The target is a bacterial DUF433 domain-containing protein: MNNNWQNLISINPDIRFGKPTITGTRICVSDILSWLSIGMSFEEIIEDFPELNKEHILAALAFAANRENITKIIAA

The starting design is a 94-residue minibinder: SSAEELAAFFKDELAQSGLPPPNEFADRLIVAIVRYLMDQSRETFAAFREAWAEFRENSDDLSPEYREAMTEIALIVAAGYRARFLGDDEELLQ

The two are predicted to dock like this:
């Protein structure tokens, strides 16, 4: 099952023009980062988007911290 | 789940990513970030600010890419704090 951020983030050209999204959703990493930047808490985000959990939000942060690993996932 | 469990998850995700091992200041900064995001308060933000200041002074042994990634995350945290506690009221008063 999805136990690391690599499995929690997908790039699909048919979803959001190929932007990185949370797997199984249309929610972009950039959407999550924007919501955090305007002061939304984990709980507030999850209330609005119940398909997300705390691990998804942390995966978006880990994606921002490690752009090199995302490149390896895409190249595979 | 507790802030400690989420911080451990976040650190594990970074470790599995292949980034160089962070120093102890990066570890403390990650913990402070997660604690603030789980309990967005002036107290947890103050702890984040302290951890950020120590990280900035002790990150020369980390790659520029790691420092940039942590800086981007820190700016997201600071923007959220400003929006939640500072921004709108201060602008209206000026």
């Amino acid at each position: 099952m999805n136990n690391n951020w690599q499995n929690l983030i997908s790039i699909n050209p048919d979803i959001r023009f190929g932007k990185p999204t949370i797997t199984g959703t249309r929610i972009c990493v950039s959407d999550i980062l924007s919501w955090l930047s305007i002061g939304m808490s984990f709980e507030e985000i999850i209330e609005d988007f119940p398909e997300l959990n705390k691990e998804h939000i942390l995966a978006a942060l880990a994606f921002a911290a490690n752009r090199e690993n995302i490149t390896k996932i895409i190249a595979a | 789940s507790s802030a400690e469990e989420l911080a451990a998850f976040f650190k594990d995700e970074l470790a599995q990513s292949g980034l160089p091992p962070p120093n102890e200041f990066a570890d403390r900064l990650i913990v402070a970030i997660v604690r603030y995001l789980m309990d967005q308060s002036r107290e947890t933000f103050a702890a984040f600010r302290e951890a950020w200041a120590e990280f900035r002074e002790n990150s020369d042994d980390l790659s520029p890419e790691y420092r940039e990634a942590m800086t981007e995350i820190a700016l997201i945290v600071a923007a959220g704090y400003r929006a939640r506690f500072l921004g709108d009221d201060e602008e209206l008063l000026q």

The site has two main parts. A helical stretch of the target presents the nonpolar Leu58, Leu61, Ala62 and Ala65 to the binder's first and fourth helices, with polar Asn66, Arg67 and Asn69 just beyond. Nearby, target residues Ser37 to Met40 offer backbone hydrogen bonds. All structures and outcomes here come from computer prediction rather than measurement. Each candidate mutates the best design so far, and its mutations are kept only if predicted binding improves.

Does Ile76Lys/Gly80Asn hold the target more firmly than the starting design, where binder Ile76 grazes target Leu33, Leu36 and Ser37, and Gly80 shares a backbone hydrogen bond with that serine?

No, predicted binding is weaker, and no reliable pose emerges. A charge beside leucines may be costly, as may a side chain where the backbones meet.

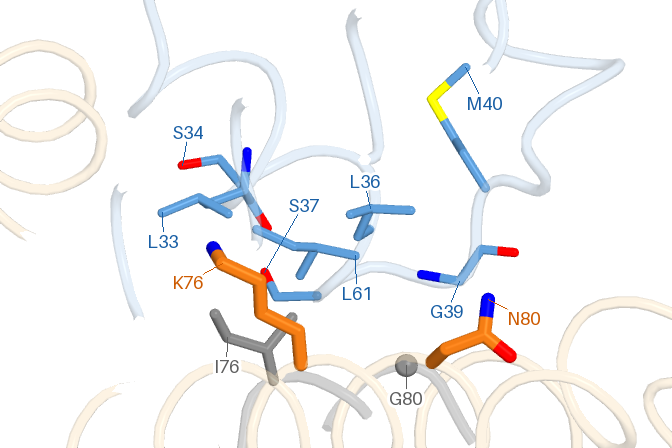
Ile76Lys/Gly80Asn overlaid on the earlier pose near target Leu36 and Ser37, with old side chains gray, new ones orange and target residues blue. In every panel, a dashed line is a polar contact in that particular model; the text goes by what most predictions agree on, which may be fewer bonds.

What is expected of Leu19Ile/Arg84Ala? Binder Leu19 brushes target Ala65 and Asn66, while Arg84 hydrogen-bonds to the target's Gly39 backbone and forms a salt bridge with its Glu44.

Predicted binding diminishes, and the binder's placement becomes uncertain. Alanine can make neither of arginine's polar interactions, a plausible cause.

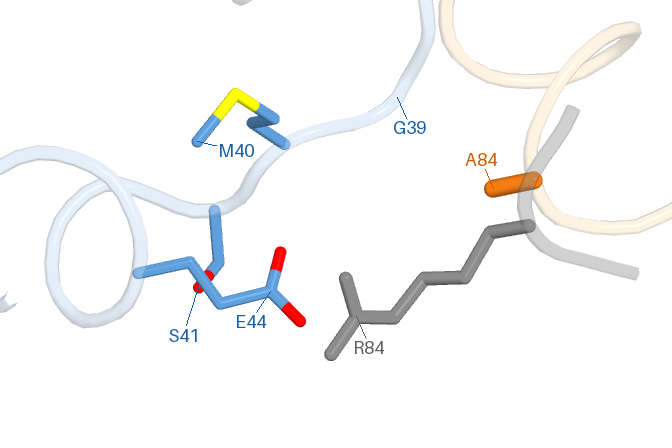
Arg84Ala beside target Gly39 and Glu44.

How does Ser17Gln/Pro64Glu compare with the best design so far? Binder Ser17 hydrogen-bonds to target Asn66 and touches Asn69; Pro64 has no stable target contact.

It is predicted to bind far more tightly, and both mutations are kept. Gln17 lies against target Ala62 and Phe63 and hydrogen-bonds to Asn69, while binder Leu14 also reaches Ala62. Glutamine's longer reach probably helps, although Glu64, still without a target partner, could contribute indirectly.

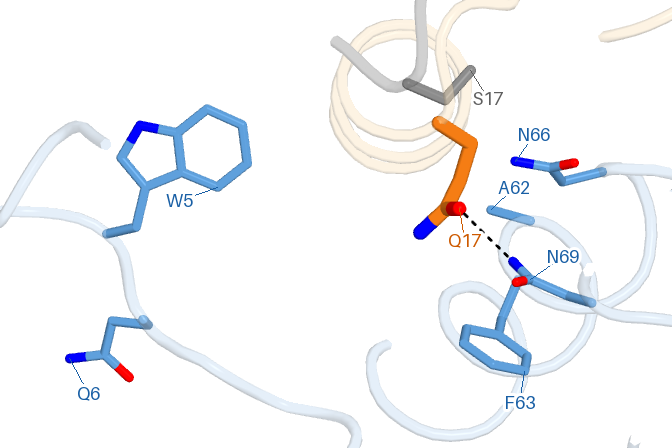
Ser17Gln among target Ala62, Phe63, Asn66 and Asn69.

True or false: Leu14Val/Leu19Phe, replacing leucines that rest on target Ala62 and Ala65 respectively, weakens binding?

True, it is predicted to bind less well. Val14 still meets target Ala62, but Phe19 only skims Asn66, and binder Gln17 loses its packing against target Ala62 and Phe63. The new shapes may unsettle the end of the first helix.

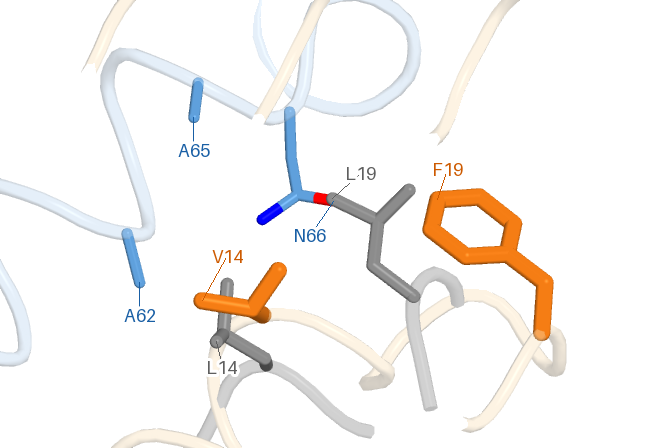
Leu14Val/Leu19Phe near target Ala62, Ala65 and Asn66.

Is the target held more firmly with Phe10Leu/Gln17Ser? Binder Phe10 covers target Leu58, Leu61 and Ala62, and Gln17 spans target Ala62, Phe63 and Asn69.

No, far less firmly in the prediction, which yields no dependable pose. Shortening both side chains probably strips too much packing from the first helix.

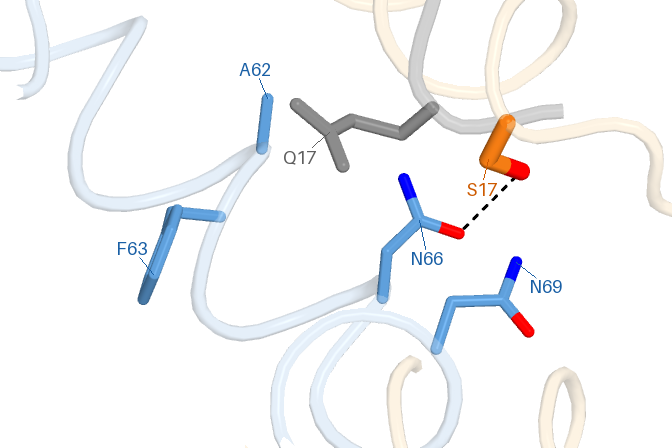
Gln17Ser beside target Ala62, Phe63 and Asn69.

What should follow from Glu13Gln/Gln40Pro? Binder Glu13 touches target Ala59, while Gln40, in a loop, touches target Ser41 and hydrogen-bonds to the backbone of target Met40.

Predicted binding improves, and both mutations carry forward. The packing at both positions survives. The Met40 bond goes, but binder Leu37 gains a backbone hydrogen bond with target Phe42. The loop may sit better, or removing the charge at position 13 may help.

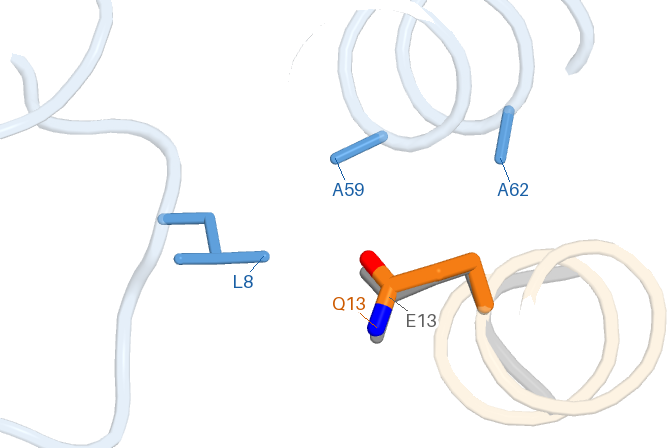
Glu13Gln near target Leu8, Ala59 and Ala62.

How does Phe9His/Gly80Thr fare? Binder Phe9 nestles against target Leu8, Glu55 and Leu58, and Gly80 bonds to the backbone of target Ser37.

Modelled binding is much weaker. His9 retains only target Glu55, and Thr80 touches target Leu36 but loses the Ser37 bond. Histidine probably covers the leucines poorly, while branched threonine may push the backbones apart.

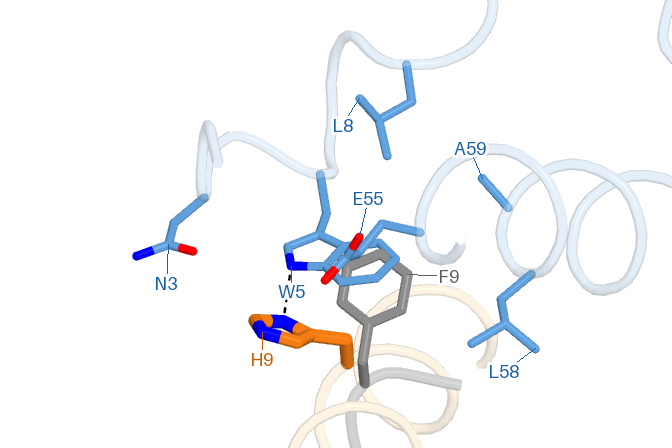
Phe9His among target Leu8, Glu55 and Leu58.

True or false: binding suffers with Phe9Asn/Gly80Tyr, which replaces the same ring beside target Leu8 and Leu58 and the same glycine at target Ser37?

True, the predicted loss is large, with no convincing pose. Asparagine offers little nonpolar surface, and tyrosine probably cannot fit where glycine does.

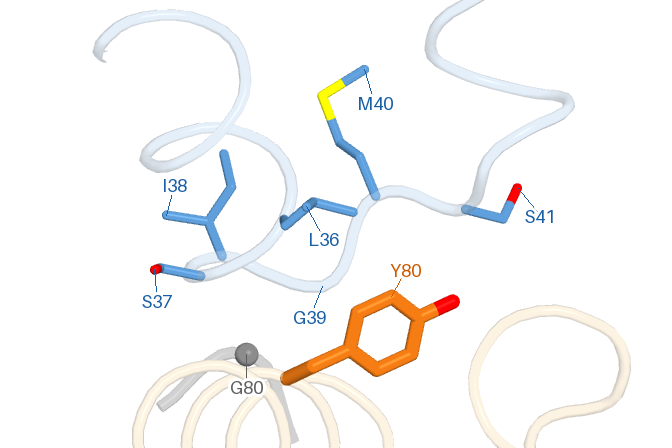
Gly80Tyr beside target residues Leu36 to Ser41.

Does Pro40Val/Ile73Leu give a firmer hold? Binder Pro40 leans on target Ser41, and Ile73, in the fourth helix, on target Ala65.

Yes, the computed hold is firmer, making this the best design so far. Val40 keeps the Ser41 contact, so proline is not required there. Leu73 reaches target Leu61 as well as Ala65, suggesting that branching farther from the backbone suits this nonpolar patch, though neither mutation is tested alone.

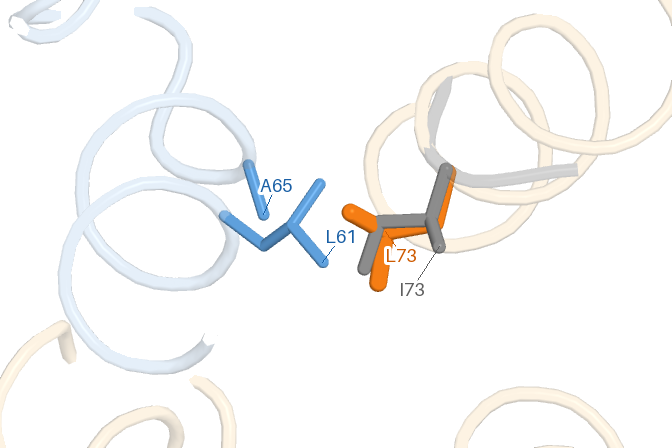
Ile73Leu against target Leu61 and Ala65.

What is the expected effect of Gln13Tyr/Gly80Lys, given that binder Gln13 touches target Ala59 and Gly80 bonds to target Ser37?

Binding is expected to fall sharply, and the complex cannot be modelled with confidence. Lysine probably crowds the close backbone approach, though tyrosine may share the blame.

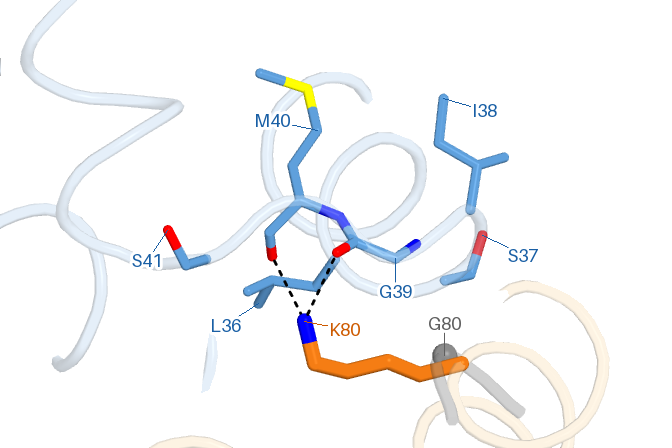
Gly80Lys near target Ser37, Ile38 and Gly39.

How does Gln16His/Ile76Ser compare? Binder Gln16 lightly touches target Trp5 and Gln6, while Ile76 now sits against target Leu36 and Leu61.

It is predicted to bind far more weakly. His16 settles against target Trp5, but Ser76 has no lasting contact, and binder Gln17 loses its hydrogen bond to target Asn69. Losing the nonpolar bridge between the two target leucines may outweigh any gain.

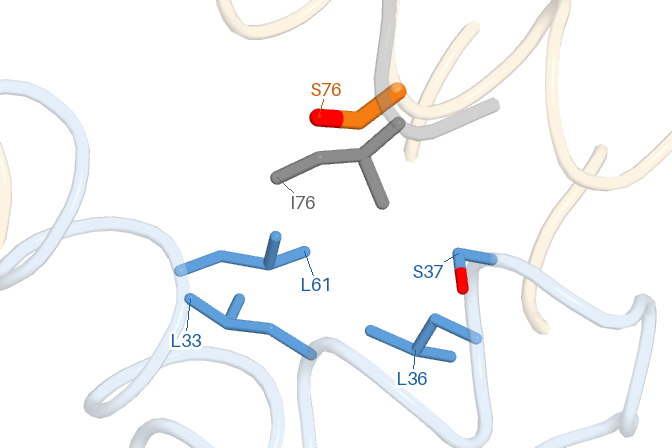
Ile76Ser near target Leu36 and Leu61.

True or false: Gln17Ile/Arg84Ile loosens binding? Binder Gln17 now hydrogen-bonds to target Asn66 and Asn69, and Arg84 engages target Gly39 and Glu44.

True, and by a wide predicted margin. Ile17 meets target Trp5, Ala62, Ile70 and Ile73, with backbone hydrogen bonds to both asparagines, while Ile84 merely touches target Gly39. The added nonpolar packing apparently cannot replace the bonds made by the polar side chains.

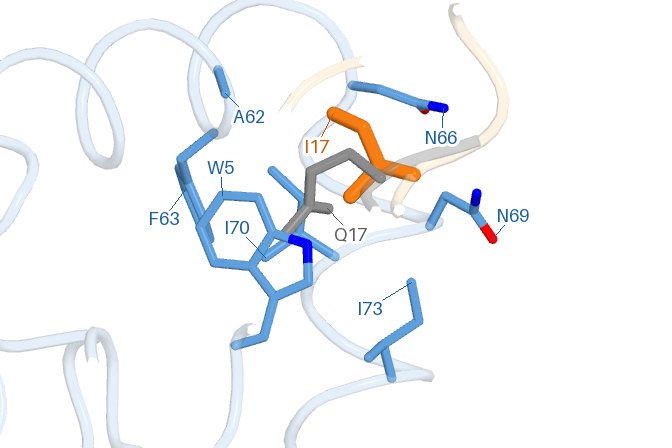
Gln17Ile among target Trp5, Asn66, Asn69 and Ile70.

Would Ser2Gln/Gln13Phe grip the target more firmly? Binder Ser2 has no regular target partner, and Gln13 rests on target Ala59.

No, the modelled grip is weaker. Gln2 hydrogen-bonds to target Lys54 and Phe13 spreads over target Trp5, Leu8, Ala59 and Ala62, yet binder Gln17 loses packing and a hydrogen bond at target Asn66. The ring may gain its contacts by shifting the helix.

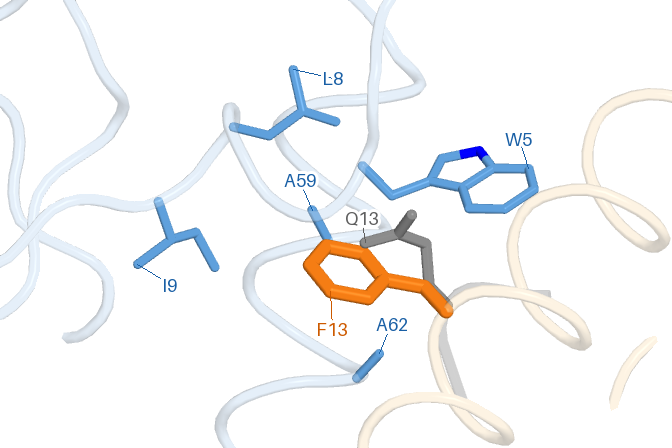
Gln13Phe among target Trp5, Leu8, Ala59 and Ala62.

What is expected when Gln17Arg/Val40Arg replaces the glutamine bonded to target Asn66 and Asn69 and the valine beside target Ser41?

Predicted binding is greatly diminished, with no trustworthy pose. The long, charged arginines may be hard to accommodate, but there are no contacts to confirm this.

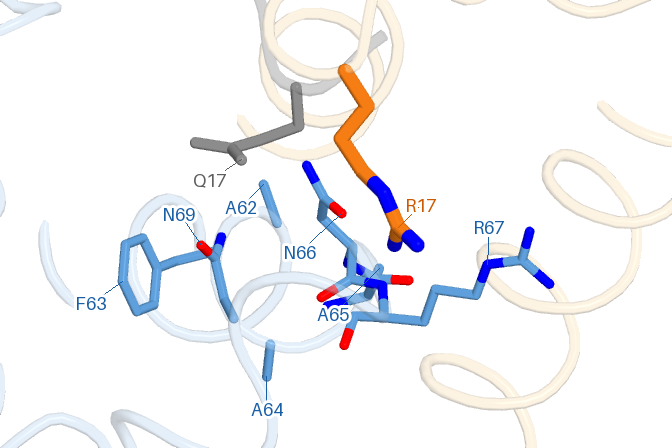
Gln17Arg overlaid on the earlier pose near target Phe63, Asn66 and Arg67.

How well does Leu6Arg/Phe10Leu bind? Binder Leu6 lies along target Lys54 and Leu58, and Phe10 covers target Leu58, Leu61 and Ala62.

Far more weakly than the best design so far, by prediction. Arg6 keeps the same neighbours, but Leu10 misses target Leu61, and binder Gln17 slips off target Ala62 and Phe63. Leucine may underfill the patch, and Lys54 may repel the arginine.

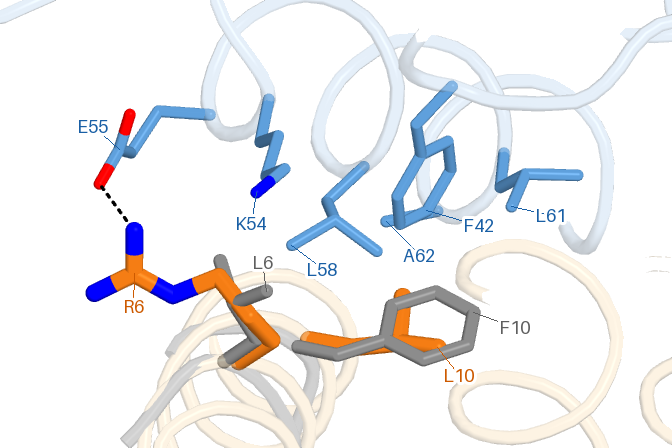
Leu6Arg/Phe10Leu along target Lys54, Leu58, Leu61 and Ala62.

True or false: Leu37Val/Ala79Leu reduces binding? Binder Leu37 meets target Phe42 through packing and a backbone hydrogen bond, and Ala79 touches target Ser37.

True, computed binding drops steeply. Neither new residue keeps a stable target contact, and binder Glu68 loses its salt bridge with target Arg67. A shorter side chain at 37 and a bulkier one at 79 may together shift the binder's seating.

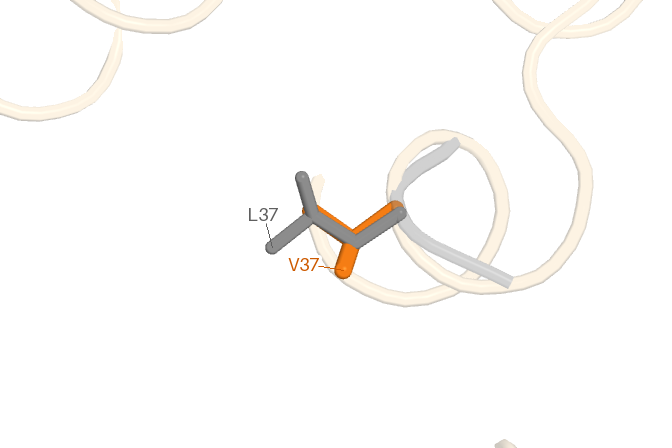
Leu37Val, with the old binder overlaid on the new pose and no target residue close enough to draw.

Does Leu73Ser/Ile76Asp strengthen the hold? Binder Leu73 contacts target Leu61 and Ala65, and Ile76 contacts target Leu36 and Leu61.

No, the predicted hold is far weaker and the arrangement uncertain. Burying small polar groups, especially charged aspartate, against leucines probably costs hydration with little packing in return.

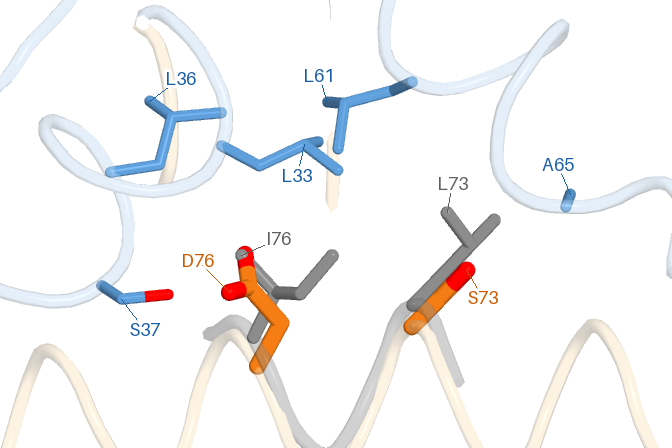
Leu73Ser/Ile76Asp overlaid on the earlier pose near target Leu36, Leu61 and Ala65.

What is the likely result of Leu6Asp/Gln13Asn, where binder Leu6 touches target Lys54 and Leu58, and Gln13 touches target Ala59?

Modelled binding declines. Asp6 forms a salt bridge with target Lys54 but gives up Leu58, and Asn13 only grazes target Trp5, Ala59 and Ala62. The charge pair seems insufficient to repay the lost packing.

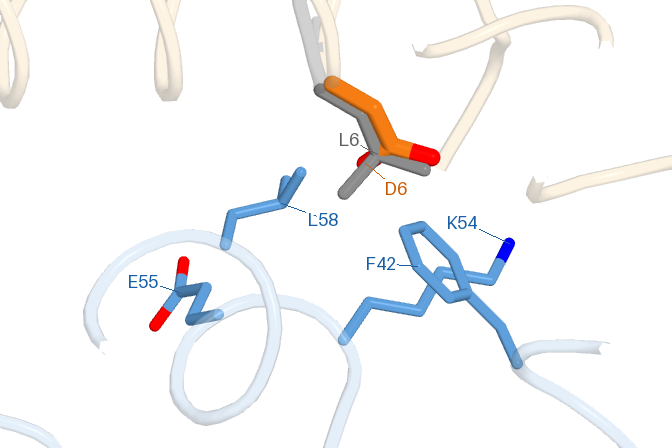
Leu6Asp beside target Lys54 and Leu58.

How does Gln13Phe/Leu37Gln compare with the best design so far, in which Gln13 meets target Ala59 and Leu37 meets target Phe42?

It is predicted to bind much more weakly. Gln37 preserves both the packing and the backbone bond, and Phe13 reaches target Asn4, Trp5, Leu8 and Ala59. However, binder Phe9 loses target Leu8, and Gln17 loses target Phe63 and a hydrogen bond to Asn66. The ring may again displace its neighbours, though the contacts do not fully explain so large a drop.

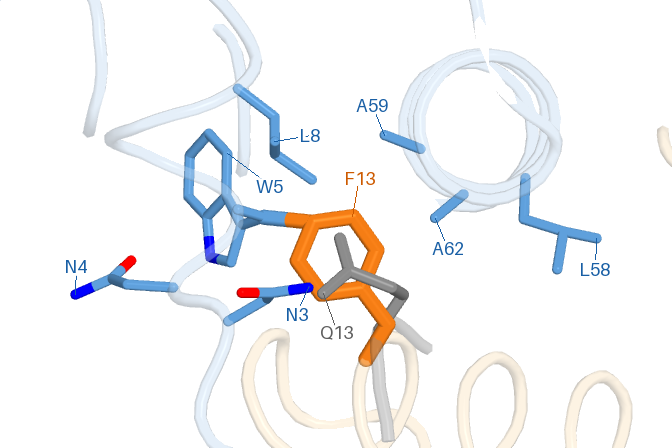
Gln13Phe among target Asn4, Trp5, Leu8 and Ala59.

Which design is best overall? It carries Glu13Gln/Ser17Gln/Gln40Val/Pro64Glu/Ile73Leu, has a confidently modelled interface, and is predicted to bind far better than the start.

Its sequence is: SSAEELAAFFKDQLAQQGLPPPNEFADRLIVAIVRYLMDVSRETFAAFREAWAEFRENSDDLSEEYREAMTELALIVAAGYRARFLGDDEELLQ

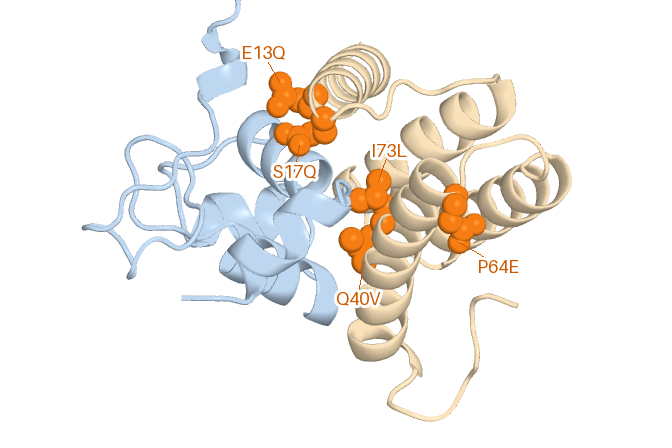
The final complex, with the target pale blue, the binder pale orange and side chains that differ from the start as orange spheres.

What does this target want from a binder? Because the mutations come in pairs, preferences at single positions are inferences. The predictions favor nonpolar side chains over the target's Leu36, Leu58, Leu61, Ala62 and Ala65: leucines at binder positions 6, 14, 19 and 73, phenylalanines at 9 and 10, and isoleucine at 76. Around that core they favor Gln17 for hydrogen bonds to target Asn66 and Asn69, Arg84 for target Gly39 and Glu44, and Leu37 against target Phe42. Binder Glu65 and Glu68 pair with target Arg67, while glutamine at 13 and valine at 40 fit the edges.

The predictions also favor keeping binder Ala79 and Gly80 small beside target Ser37; every candidate that replaces this glycine fares worse. They disfavor polar or charged residues in the nonpolar core, aromatic rings at position 13, and new contacts gained at the expense of those made by Gln17.